Client: How does a binder cover a helical surface where greasy leucines lie among charged and polar side chains? My target is the phage gp6-like head-tail connector protein.

Target sequence: MALPEGLLEAVKNYLDITWEDPAGDEKLSGIIARGIKYVDGIAGAEMDYTVEDKPRELLFDYCRYARSNALDEFQKNYLHELLTLQLNQEVASYEAANTDIQ

Starting minibinder: SRRRRLLRELRRDLEAYAGSWLRLSAQLEEAVSPEEAKEARRKLFKLTPSQFIEELREIRARVGDPARAEIIAAEIERIAAQAERVKRRKEELQ

Consultant: It has to bury nonpolar surface without stranding polar groups away from water. Every structure and outcome we discuss is computed, and none is measured.

Client: The first step is p.Leu14Ala, in binder helix 1. What happens?

Consultant: Predicted binding is reduced. Leucine touches target Leu87 and Glu90, whereas alanine reaches only Leu87, and contacts elsewhere slip. A methyl group is probably too small here.

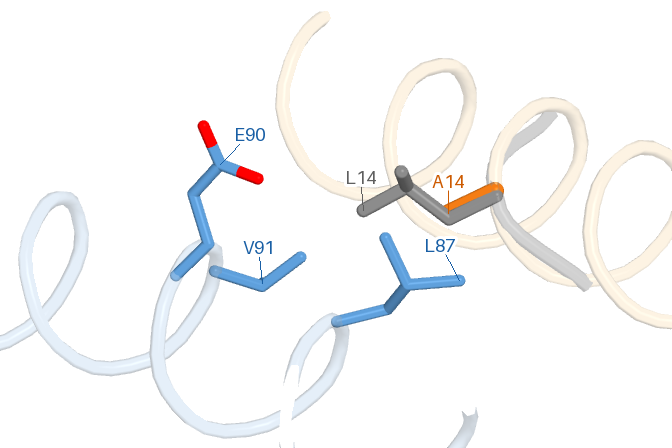
Binder p.Leu14Ala, with the old side chain gray and the new one orange, beside target Leu87, Glu90 and Val91 in blue. Only one of the repeated predictions is pictured each time, with dashes for its possible hydrogen bonds; the text follows the consensus of the predictions, so the two can differ.

Client: And p.Arg42Gln + p.Phe45Trp, in helix 2?

Consultant: Predicted binding is essentially unchanged, so the start remains the running best. Tryptophan meets the same target residues as phenylalanine: Ile42, Leu79, Leu82, Leu83 and Gln86. This largely nonpolar patch seems to accept either ring. Position 42 still only grazes target Gln75.

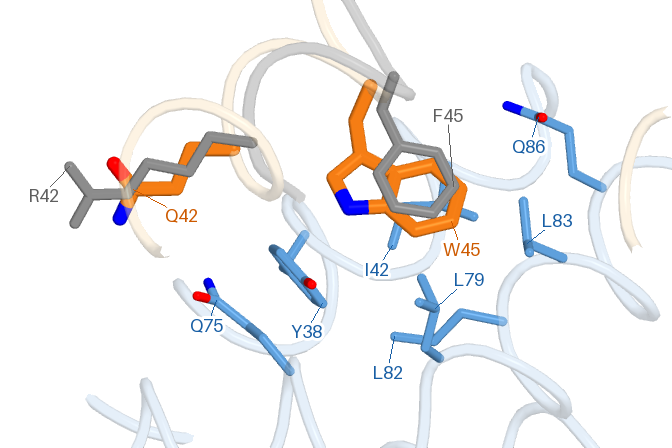
Binder p.Arg42Gln + p.Phe45Trp near target Ile42, Gln75, Leu79, Leu82 and Leu83.

Client: What about p.Leu7Arg, in helix 1?

Consultant: It underperforms in silico. Leucine lies against target Tyr94 and Glu95; arginine keeps only Glu95, and binder Leu10 loses target Val91. Covering the tyrosine apparently matters more than offering the glutamate an opposite charge.

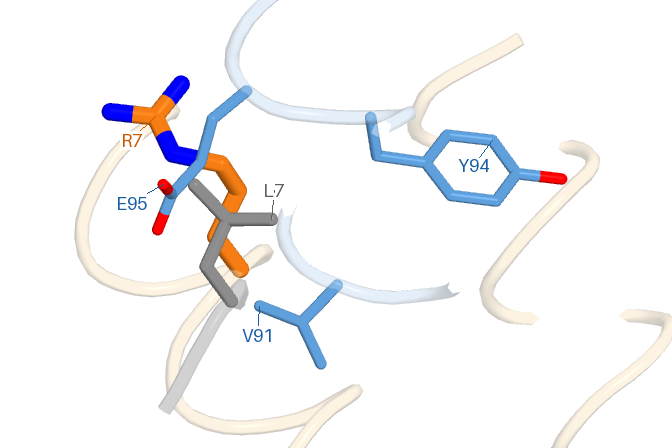
Binder p.Leu7Arg beside target Val91, Tyr94 and Glu95.

Client: How does p.Ser25Tyr + p.Lys90Leu fare?

Consultant: Predicted binding is greatly reduced. Tyr25 gains fuller contact with target Leu79, but Leu90, in helix 4, cannot keep lysine's salt bridge to target Glu90. Binder Leu10 also loses target Val91 and Tyr94. Either mutation could be responsible.

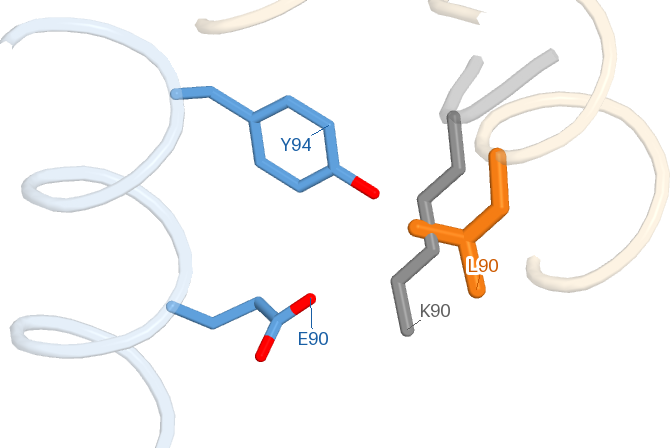
Binder p.Lys90Leu beside target Glu90 and Tyr94.

Client: And p.Glu55Leu + p.Ala61Gly, in helix 3?

Consultant: This pair outperforms the start in silico and becomes the running best. Neither position touches the target consistently, before or after, so the contacts don't explain the gain.

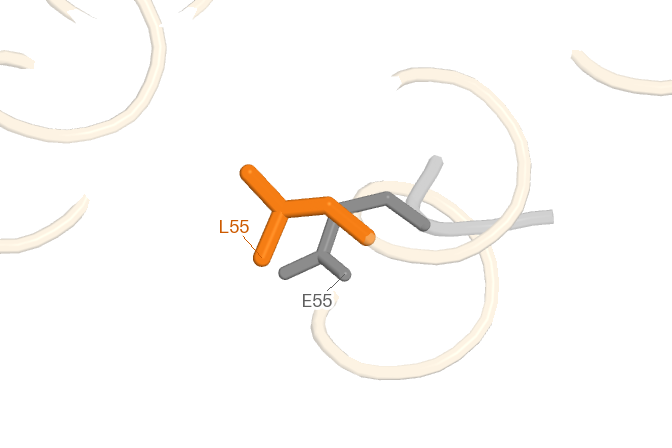
Binder p.Glu55Leu, with no target residue close enough to draw.

Client: What does p.Arg41Val + p.Arg42Pro do?

Consultant: It underperforms badly in silico. Arg41 rests against target Lys76 and Arg42 skims target Asp72 and Gln75, but the variant cannot be placed reliably. Proline may disrupt helix 2, though its effect isn't separated from valine's.

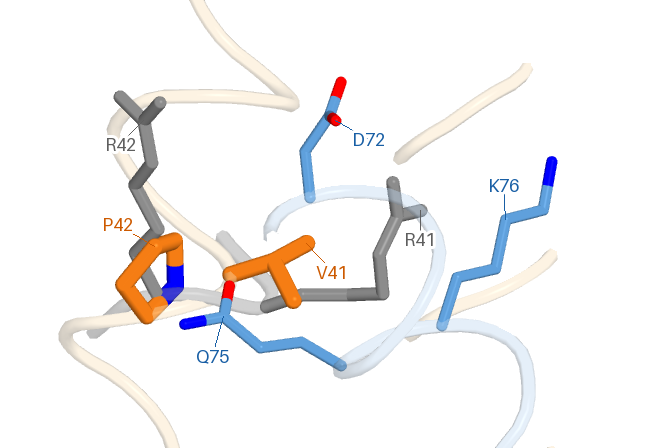
Binder p.Arg41Val + p.Arg42Pro with target Asp72, Gln75 and Lys76.

Client: What about p.Leu14His + p.Lys90His?

Consultant: Predicted binding is sharply reduced. His14 keeps target Leu87 and trades Glu90 for Leu83. His90 replaces the salt bridge with hydrogen bonds to target Glu90 and Tyr94. Mostly neutral, polar rings may substitute poorly for a greasy side chain and a charged one.

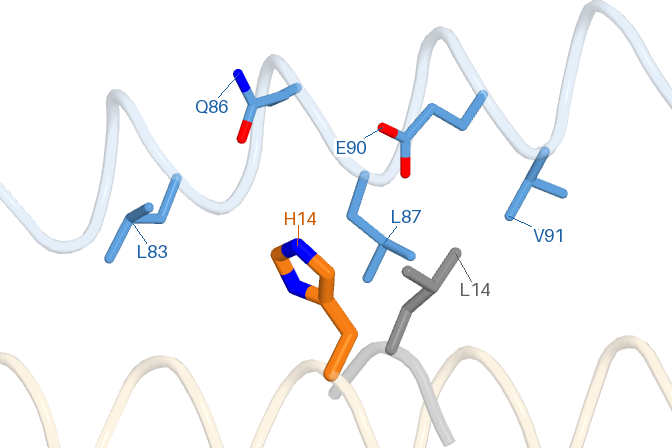
Binder p.Leu14His near target Leu83, Leu87 and Glu90.

Client: And p.Leu7His + p.Lys90Ile?

Consultant: In silico, it underperforms by a wide margin. Binder Leu7 and Lys90 both contact target Tyr94, and the variant has no dependable bound arrangement. Disturbing that cover while removing the charge facing target Glu90 is a plausible cause.

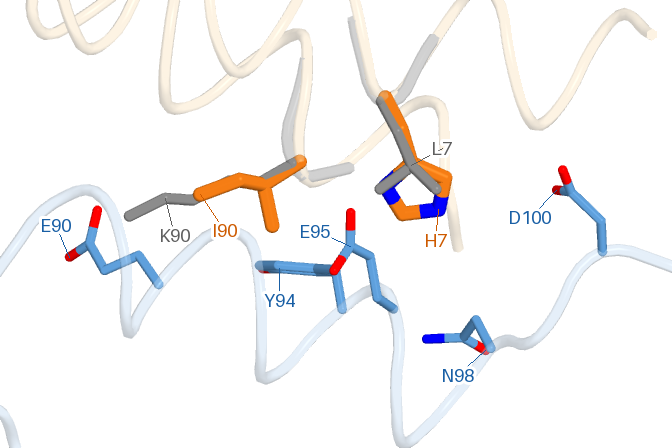
Binder p.Leu7His + p.Lys90Ile, laid onto the earlier design's pose, near target Glu90, Tyr94 and Glu95.

Client: What comes of p.Leu22Glu + p.Leu93Val?

Consultant: Predicted binding is reduced. Leu22 touches target Leu79, His80 and Leu83; glutamate loses Leu83 and adds a hydrogen bond to His80. Position 93 retains target Tyr94. A charge beside leucines may be costly, but neither mutation is tested alone.

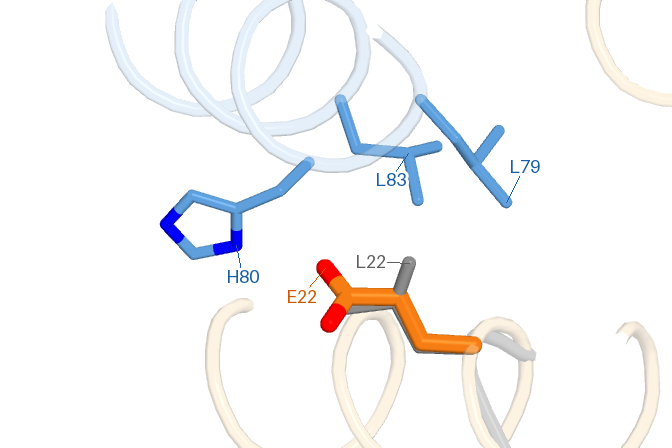
Binder p.Leu22Glu beside target Leu79, His80 and Leu83.

Client: How about p.Ala18Gln, in helix 1?

Consultant: It underperforms the running best in silico. Glutamine keeps target Leu83 and gains a hydrogen bond to target Thr84, while binder Leu14 loses target Glu90. The extra bulk may shift the helix.

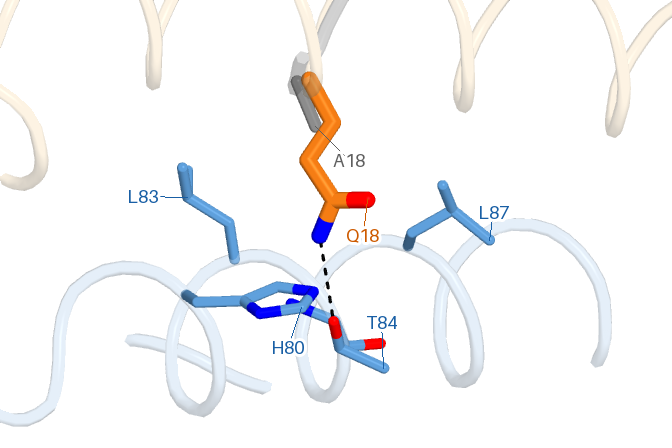
Binder p.Ala18Gln among target His80, Leu83, Thr84 and Leu87.

Client: And p.Arg3Tyr + p.Arg41Trp?

Consultant: Predicted binding is much reduced. Tyr3 preserves the hydrogen bond to target Tyr94's backbone. Position 41 leaves target Lys76 for Gln75 and Leu79, while binder Leu22 loses target Leu79 and Leu83. Tryptophan may crowd Leu22 out, although Tyr3 could contribute.

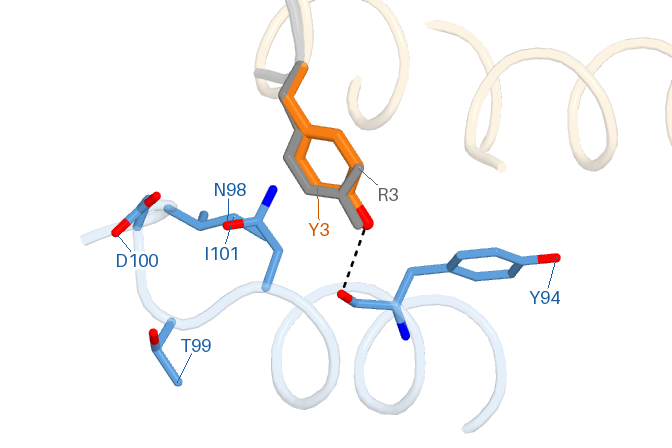
Binder p.Arg3Tyr near target Tyr94, Asn98 and Ile101.

Client: What happens with p.Leu10Gln + p.Phe45Ser?

Consultant: It underperforms severely in silico. Leu10 ordinarily meets target Tyr94 and Phe45 covers the leucine-rich patch, but this variant's placement is too uncertain to read contacts. Losing nonpolar surface at both sites probably removes too much grip.

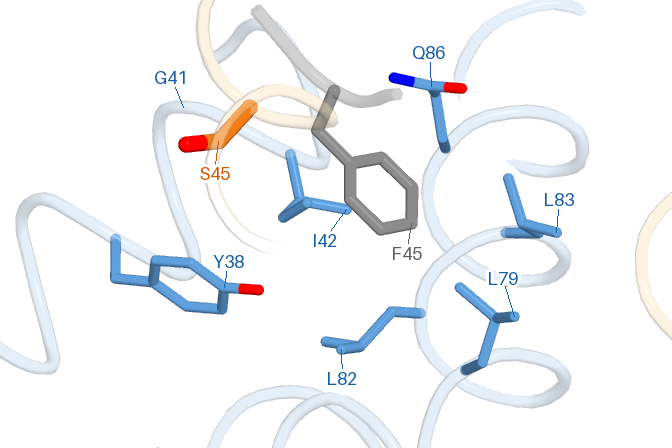
Binder p.Phe45Ser with target Ile42, Leu79, Leu82 and Leu83.

Client: And p.Lys38Asn, in helix 2?

Consultant: Predicted binding is improved, and Asn38 joins Leu55 and Gly61 in the running best. Asparagine still touches target Asp72, without lysine's salt bridge. That bridge appears dispensable, though the contacts don't show why the swap helps.

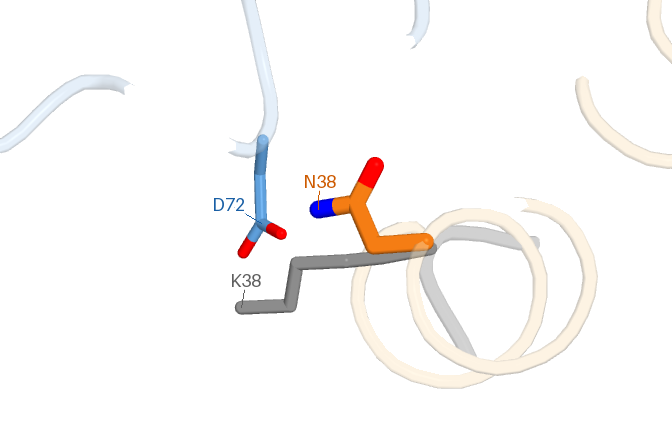
Binder p.Lys38Asn beside target Asp72.

Client: How does p.Ser25Tyr + p.Glu29Ser do, in helix 1?

Consultant: Predicted binding is strongly reduced. Tyr25 again settles against target Leu79, and Ser29 drops a faint contact with target Lys76. Binder Arg41 gains polar contacts, but Ala18 and Asn38 lose target Leu83 and Asp72, respectively. Both steps containing Tyr25 fare poorly, making its bulk a suspect without isolating it.

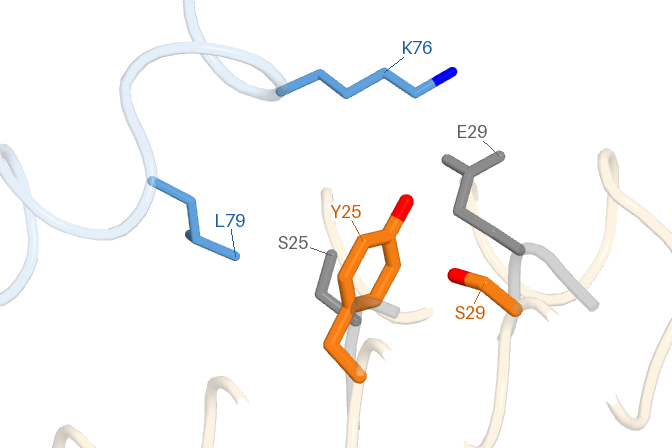
Binder p.Ser25Tyr + p.Glu29Ser near target Lys76 and Leu79.

Client: What about p.Leu22Val?

Consultant: Predicted binding stays about level, and Leu22 is kept. Valine holds target Leu79 and His80 but misses Leu83. Losing that same contact is therefore unlikely to explain the earlier glutamate pair's result by itself.

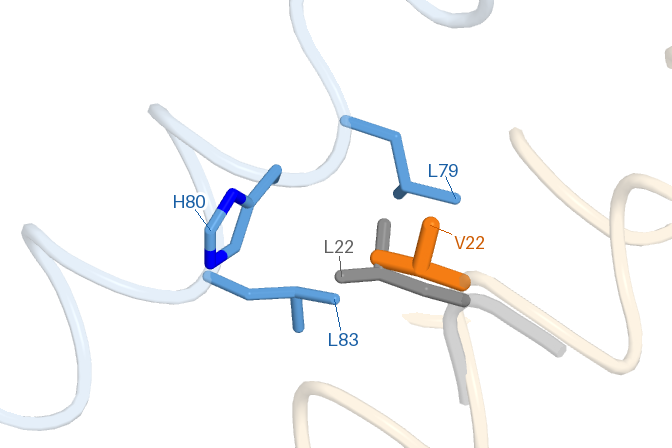
Binder p.Leu22Val beside target Leu79, His80 and Leu83.

Client: And p.Trp21Arg + p.Gly61Ala?

Consultant: It outperforms the running best in silico and is carried forward. In helix 1, Trp21 leans on target Leu83, whereas arginine only brushes target Leu79, Leu83 and Gln86. Position 61 returns to alanine, still without lasting target contact. Alanine generally favors helices over glycine, but the contacts don't explain this gain, and neither mutation earns sole credit.

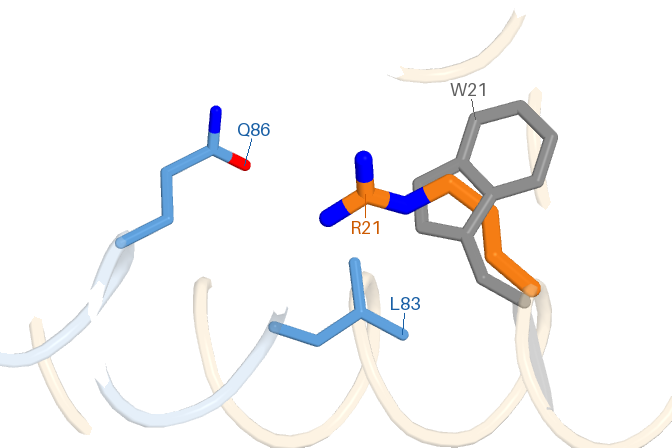
Binder p.Trp21Arg near target Leu83 and Gln86.

Client: What does p.Gln27Lys do?

Consultant: It leaves predicted binding about the same and isn't adopted. Neither side chain at this helix 1 position steadily engages the target, which fits that indifference.

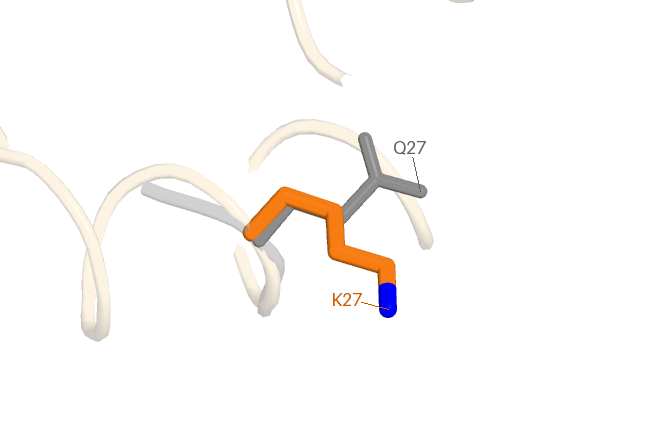
Binder p.Gln27Lys, with no target residue near enough to show.

Client: Which design is best overall?

Consultant: The one carrying p.Trp21Arg + p.Lys38Asn + p.Glu55Leu. It far outperforms the start in silico, with a confidently modelled interface in which binder Arg42 forms a salt bridge to target Asp72.

Its sequence: SRRRRLLRELRRDLEAYAGSRLRLSAQLEEAVSPEEANEARRKLFKLTPSQFIELLREIRARVGDPARAEIIAAEIERIAAQAERVKRRKEELQ

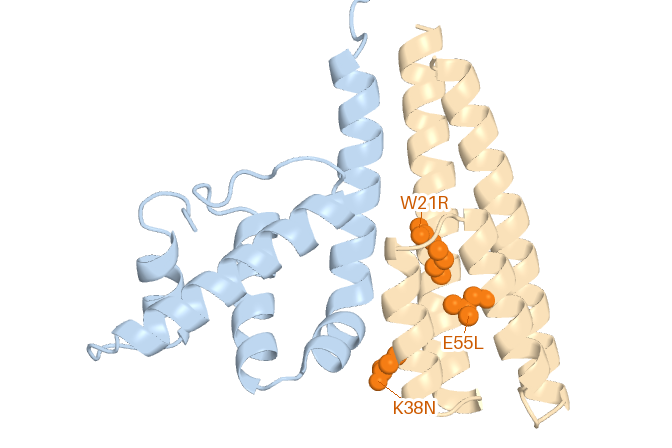
The final complex, target pale blue and binder pale orange, with side chains that differ from the start as orange spheres.

Client: So what does this target want from a binder?

Consultant: The predictions favor nonpolar cover over two areas. Across target Leu79, Leu82, Leu83 and Leu87, that means an aromatic ring at binder position 45, leucine or valine at 22, a small alanine at 18 and leucine at 14. Around target Tyr94, it means binder Leu7, supported by Leu10 and Leu93.

The favored design also keeps binder Lys90 paired with target Glu90, Arg41 against target Lys76, and hydrogen bonds from Arg3 and Arg11 to target Tyr94's backbone and Asn88. Evidence for Lys90, Arg41 and Arg3 comes only from paired mutations, and Arg11 is never varied. At binder position 38, asparagine is preferred to lysine.

The predictions discourage shrinking binder Leu14, putting arginine at 7 or glutamine at 18 and, less certainly, polar residues at 10, 22 or 45, large rings at 25 or 41, and proline in helix 2. An added hydrogen bond is no assurance of better predicted binding when existing contacts give way.